# A helical minibinder against a Burkholderiales DUF4325 protein

The surface that this binder covered on its target, a DUF4325 domain-containing protein from Burkholderiales, was a patchwork of loops and helices. One part offered serine hydroxyls, backbone groups and an arginine, while another presented a tyrosine among aliphatic side chains.

Target sequence: MDEHVIVDFNKIQGPVYTGRARGEALRAQYQLDLMDDKSAQVDVIIPENTYTVSSSFFLGLFGPSVVKAGSVELFKQRFHFRAPEFMSSIIDDHAAKALQGRTLLSH

Starting minibinder, 77 residues: SIVDDLLEALHDNIEVKARFKALVKYFKRRLAASGDGRERARLKHHIRRLKAIIRVLKIKIRRGQRDVALYGITVND

All structures and outcomes described here were predictions, with no affinity measurements behind them.

On the binder's first helix, Glu8, Asp12 and Glu15 met the polar part of the site, and Val16, Arg19, Phe20 and Leu23 supplied packing. From the second helix, His46, Arg49 and Leu50 gathered around target Tyr51. Each mutant was made from the best design so far, called the incumbent, and compared with it.

## Glu8Gln

Binder Glu8 lay against target Arg20 and formed a salt bridge with it. The swap to glutamine left the ranking about level and was not kept. Gln8 still rested on Arg20, which suggested that the charge was dispensable as long as the packing survived.

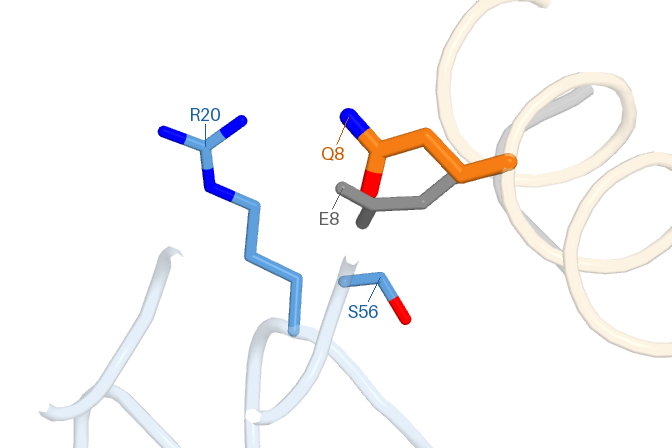
Glu8Gln beside target Arg20 and Ser56, with the old side chain gray, the new one orange and target residues blue. Dashes in these pictures mark polar contacts in a single prediction; the description keeps to bonds found in a majority of the models.

## Leu23Gln

Leu23, on the binder's first helix, leaned on target Tyr51. With glutamine there, the mutant ranked lower and was dropped. It could not be placed reliably on the target, so the reason remained an inference: a polar amide probably served poorly beside the aromatic ring.

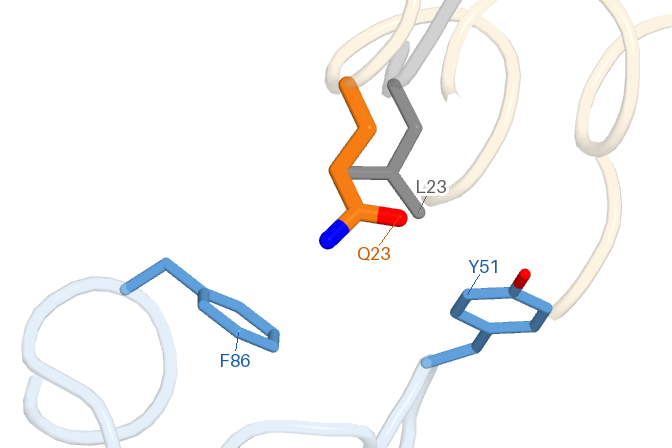
Leu23Gln with target Tyr51 and Phe86.

## Asp12Tyr

Binder Asp12 hydrogen-bonded to the target's Gly19 backbone and to Ser54 and Ser56. Computed binding went down sharply with tyrosine, and the incumbent stayed. No dependable pose emerged. A bulky ring presumably could not replace a compact carboxylate that accepted hydrogen bonds from several directions.

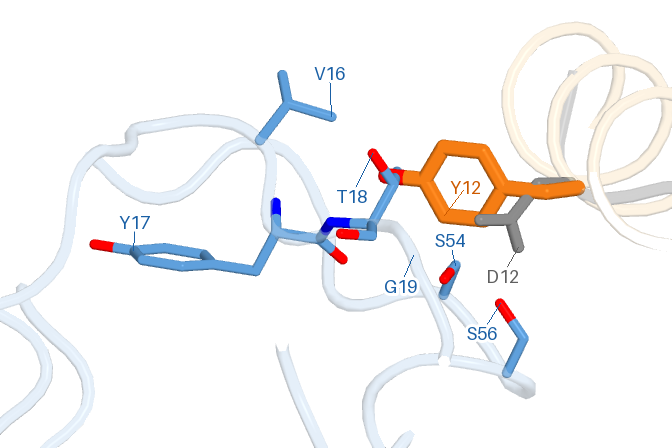
Asp12Tyr laid onto the earlier design's pose, with target Val16, Tyr17, Thr18, Gly19, Ser54 and Ser56.

## Ile53Arg

Ile53, on the binder's second helix, had no lasting contact with the target. The arginine mutant ranked far higher and became the incumbent. Arg53 packed against target Pro15 and Tyr51, and elsewhere binder Tyr26 gained a contact with target Phe86. Arginine's long stem and flat guanidinium group probably reached ring surfaces that the shorter isoleucine could not span.

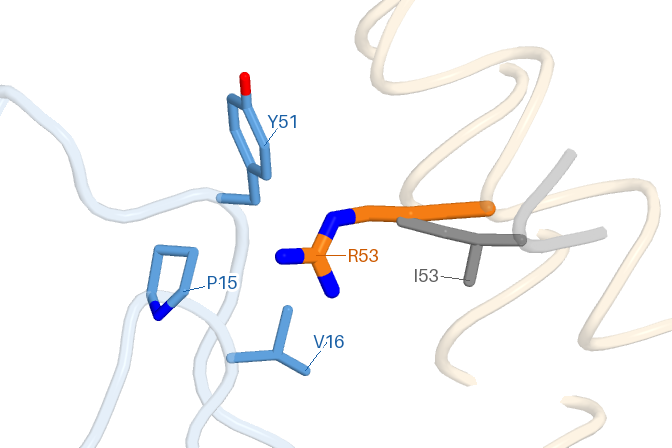
Ile53Arg with target Pro15, Val16 and Tyr51.

## Glu8Ile

In the new incumbent, binder Glu8 retained its salt bridge to target Arg20. Predicted affinity decreased with isoleucine, so glutamate stayed. Ile8 only grazed target Ser56. Since glutamine had been tolerated earlier, the likely cost was losing touch with Arg20 altogether, more than losing the charge.

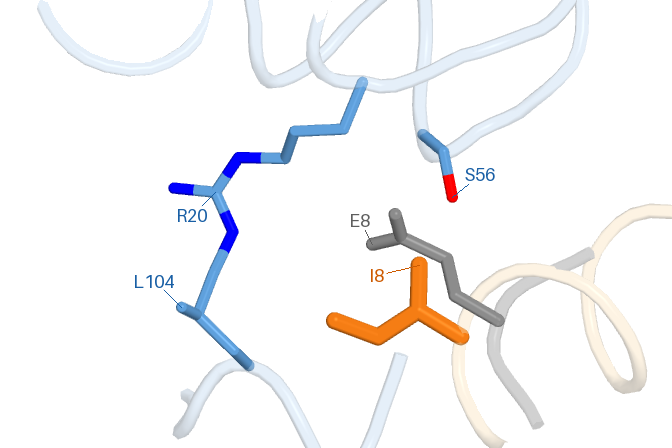
Glu8Ile with target Arg20, Ser56 and Leu104.

## Arg49Met

Arg49, on the binder's second helix, now only brushed target Tyr51. Methionine ranked about the same and was not adopted. Its contact with the ring was equally faint, suggesting that neither long, flexible side chain contributed much.

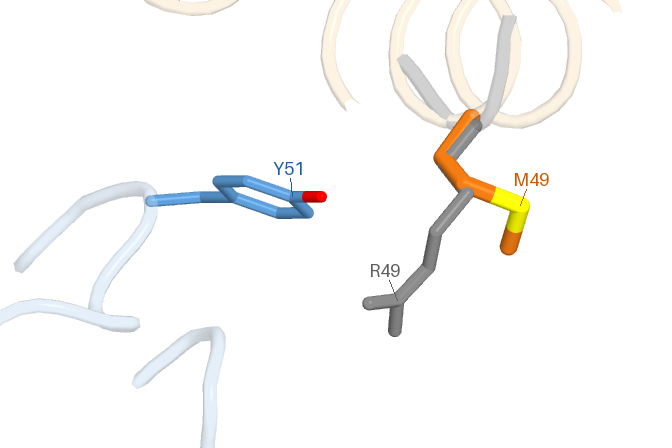
Arg49Met with target Tyr51.

## Tyr26Met

Tyr26, on the binder's first helix, rested against Phe86 in a target helix. The methionine mutant ranked worse, and tyrosine was retained. Met26 made no persistent contact, so the broad aromatic ring seemed the better partner for the phenylalanine.

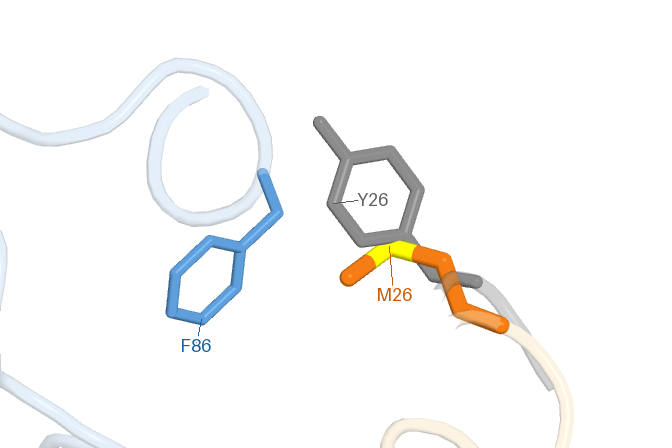
Tyr26Met with target Phe86.

## Arg49Thr

Binder Arg49, with its glancing contact to target Tyr51, was next swapped for threonine. Computed binding went up, and this mutant became the incumbent, carrying Arg53 with it. Thr49 packed against the tyrosine. A short, branched side chain may have settled beside the ring more readily than flexible arginine or methionine.

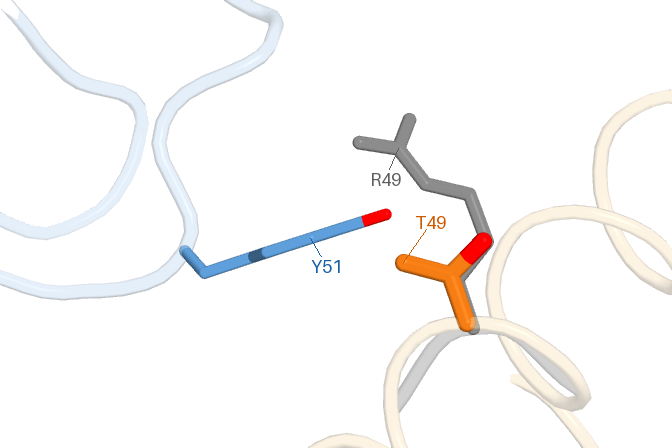
Arg49Thr with target Tyr51.

## Arg55Ala + Arg63Gln

Two arginines on the binder's second helix, neither in regular contact with the target, were changed to alanine and glutamine. Predicted affinity was essentially unchanged, and neither swap was kept. The new residues also stayed clear of the interface, which probably explained why removing the charges mattered so little.

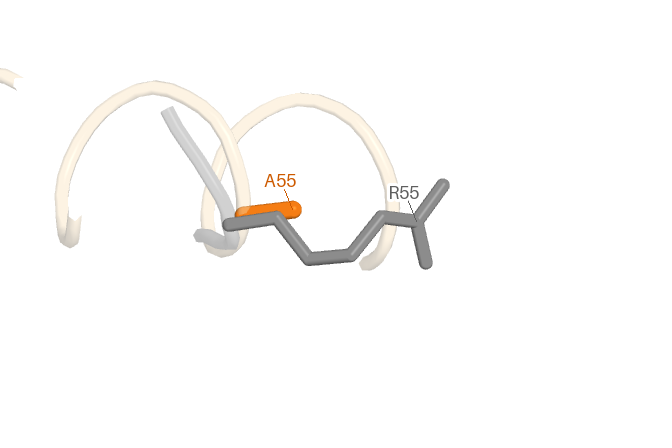
Arg55Ala, with no target residue near enough to be drawn.

## Arg53Ile

This swap restored isoleucine where binder Arg53 lay against target Pro15 and Tyr51. The mutant ranked far lower, and arginine stayed. Ile53 touched Tyr51 in this background but missed Pro15, and a new contact between binder Phe20 and target Thr52 did not compensate. The reversal supported the idea that spanning both target loops mattered.

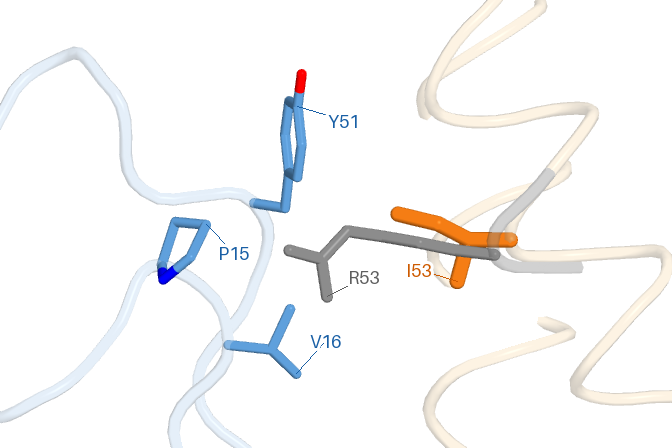
Arg53Ile with target Pro15, Val16 and Tyr51.

## Leu50Val + Arg63Gln

On the binder's second helix, Leu50 bordered target Tyr51, whereas Arg63 had no stable partner on the target. Swapping them for valine and glutamine hardly moved the ranking, and the incumbent stood.

Val50 still met Tyr51, and Gln63 remained uninvolved. Binder Arg19 gained a salt bridge to target Asp93, while binder Phe20 and Phe27 picked up target Thr52 and Tyr51, respectively. Binder Val16 lost contact with the target's own Val16. These shifts may have offset one another.

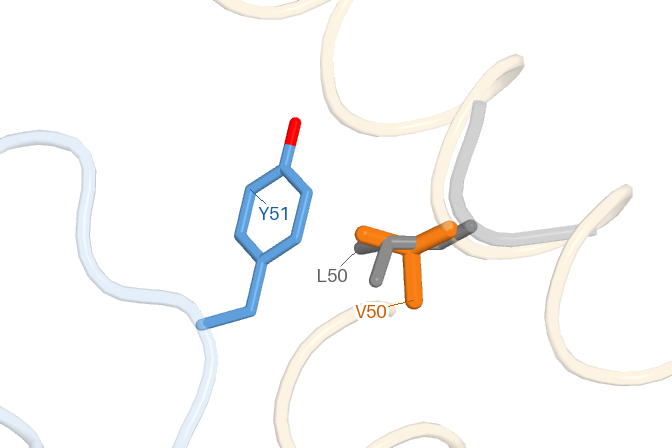
Leu50Val with target Tyr51.

## Leu23Met

Binder Leu23 by now touched both Tyr51 and Phe86 of the target. Methionine brought a large decrease in predicted affinity and was rejected. Met23 kept both partners, and binder Asp12 added packing against target Thr18, so the contacts did not explain the fall. Together with the glutamine result, it hinted that leucine's branched shape mattered as well as its hydrophobicity.

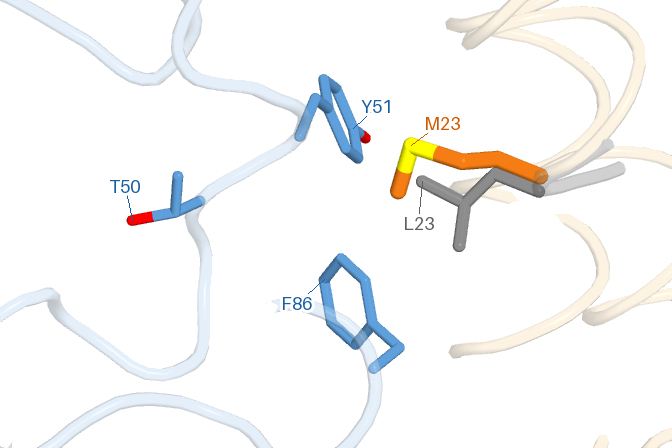
Leu23Met with target Thr50, Tyr51 and Phe86.

## His46Ile

His46, on the binder's second helix, both packed against target Tyr51 and hydrogen-bonded to it. The isoleucine mutant ranked far worse and was discarded. Ile46 had no consistent hold on the target. Histidine probably suited the tyrosine by combining a flat ring with hydrogen-bonding nitrogens, neither of which isoleucine could offer.

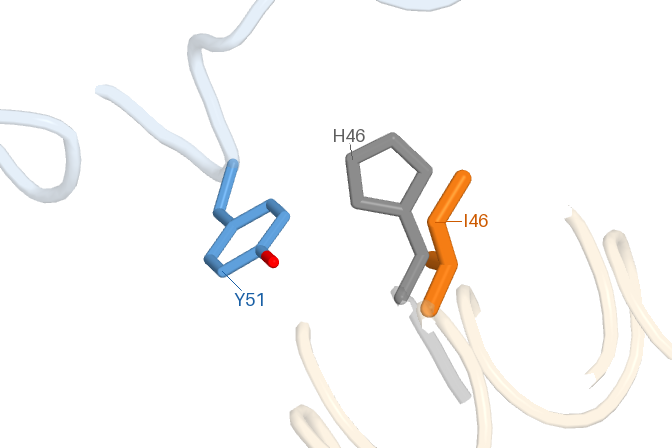
His46Ile with target Tyr51.

## Asp12Tyr + Thr49Ser

Tyrosine replaced binder Asp12, the hydrogen-bond partner of target Gly19, Ser54 and Ser56, while serine replaced binder Thr49 beside target Tyr51. Computed binding went down steeply, and neither swap was carried forward. The binder's placement became uncertain. Asp12Tyr alone had caused a large drop and could account for this one, leaving the effect of serine unknown.

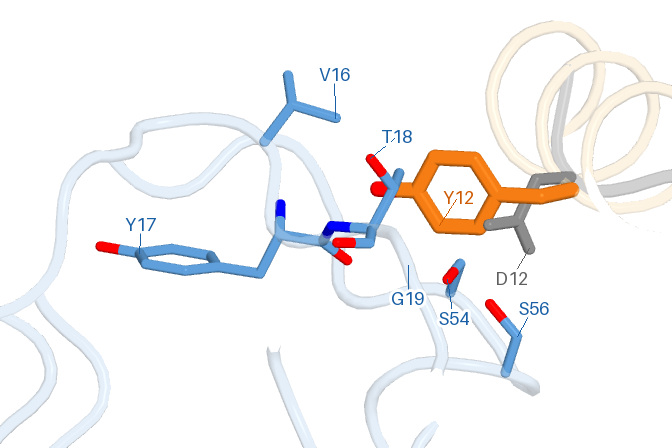
Asp12Tyr, with the mutant overlaid on the earlier design's pose, near target Val16, Tyr17, Thr18, Gly19, Ser54 and Ser56.

## Leu50Val

Binder Leu50, packed against target Tyr51, was shortened to valine on its own. The mutant ranked about level with the incumbent, so leucine remained. Val50 kept the tyrosine contact, and the gains and loss elsewhere matched those of Leu50Val + Arg63Gln. This tied the rearrangement to the valine and suggested that the interface could adjust to a smaller hydrophobic residue here.

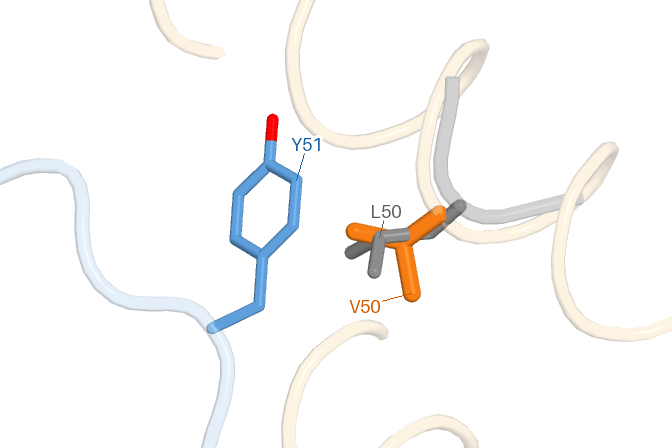
Leu50Val beside target Tyr51.

## Ala9Arg + Ala22Pro

Ala9 and Ala22, on the binder's first helix, both lacked sustained contact with the target. With arginine and proline in their places, the mutant ranked higher and became the incumbent.

Neither new residue engaged the target. Binder Asp12 gained packing against target Thr18, but that had also happened in Leu23Met, so the contacts gave no clear explanation. Proline can bend a helix and arginine alters surface charge, yet neither swap was tested alone and neither could be given the credit.

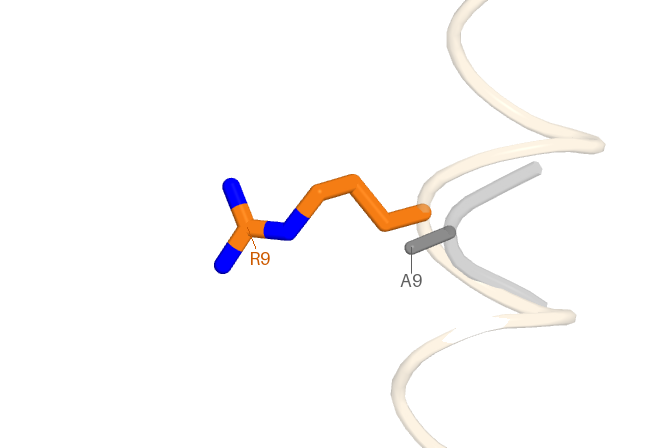
Ala9Arg, with no target residue close enough to be shown.

## The final design and what the target wants

The best design overall carried Ala9Arg + Ala22Pro + Arg49Thr + Ile53Arg. It ranked far higher than the start, and its interface was predicted with confidence.

Final sequence: SIVDDLLERLHDNIEVKARFKPLVKYFKRRLAASGDGRERARLKHHIRTLKARIRVLKIKIRRGQRDVALYGITVND

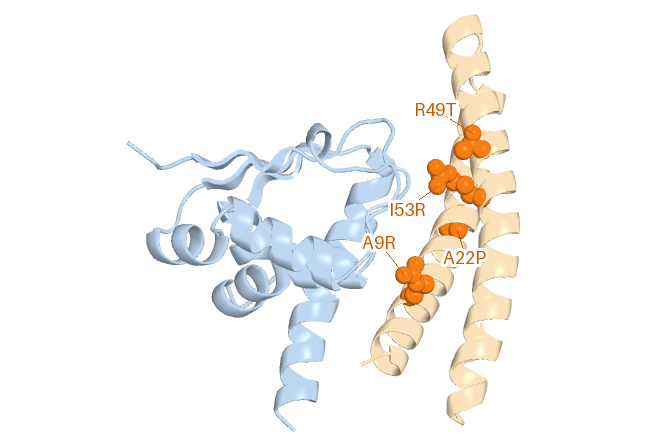
The final complex, with the target pale blue, the binder pale orange and side chains that differ from the start as orange spheres.

The predictions favored a binder that surrounded target Tyr51 and reached its neighbors. That meant a hydrogen-bonding histidine at binder position 46, a compact threonine at 49, leucine or valine at 50, and a long arginine at 53 extending to target Pro15. On the first helix, they favored leucine at 23 against target Tyr51 and Phe86, and an aromatic tyrosine at 26 against Phe86.

At the polar part of the site, they favored a small hydrogen-bond acceptor, aspartate, at binder position 12, and glutamate or glutamine at 8 to meet target Arg20. Binder Glu15, Val16, Arg19 and Phe20 also lined the interface but were never varied. Arg9 and Pro22 were favored as a pair, while the swaps at 55 and 63 made little difference.

The swaps expected to hurt most were tyrosine at 12, methionine at 23, and isoleucine at 46 or 53, followed by isoleucine at 8, glutamine at 23 and methionine at 26. Even around the target's aromatic rings, the predictions appeared to reward shape, reach and hydrogen bonding over hydrophobicity alone.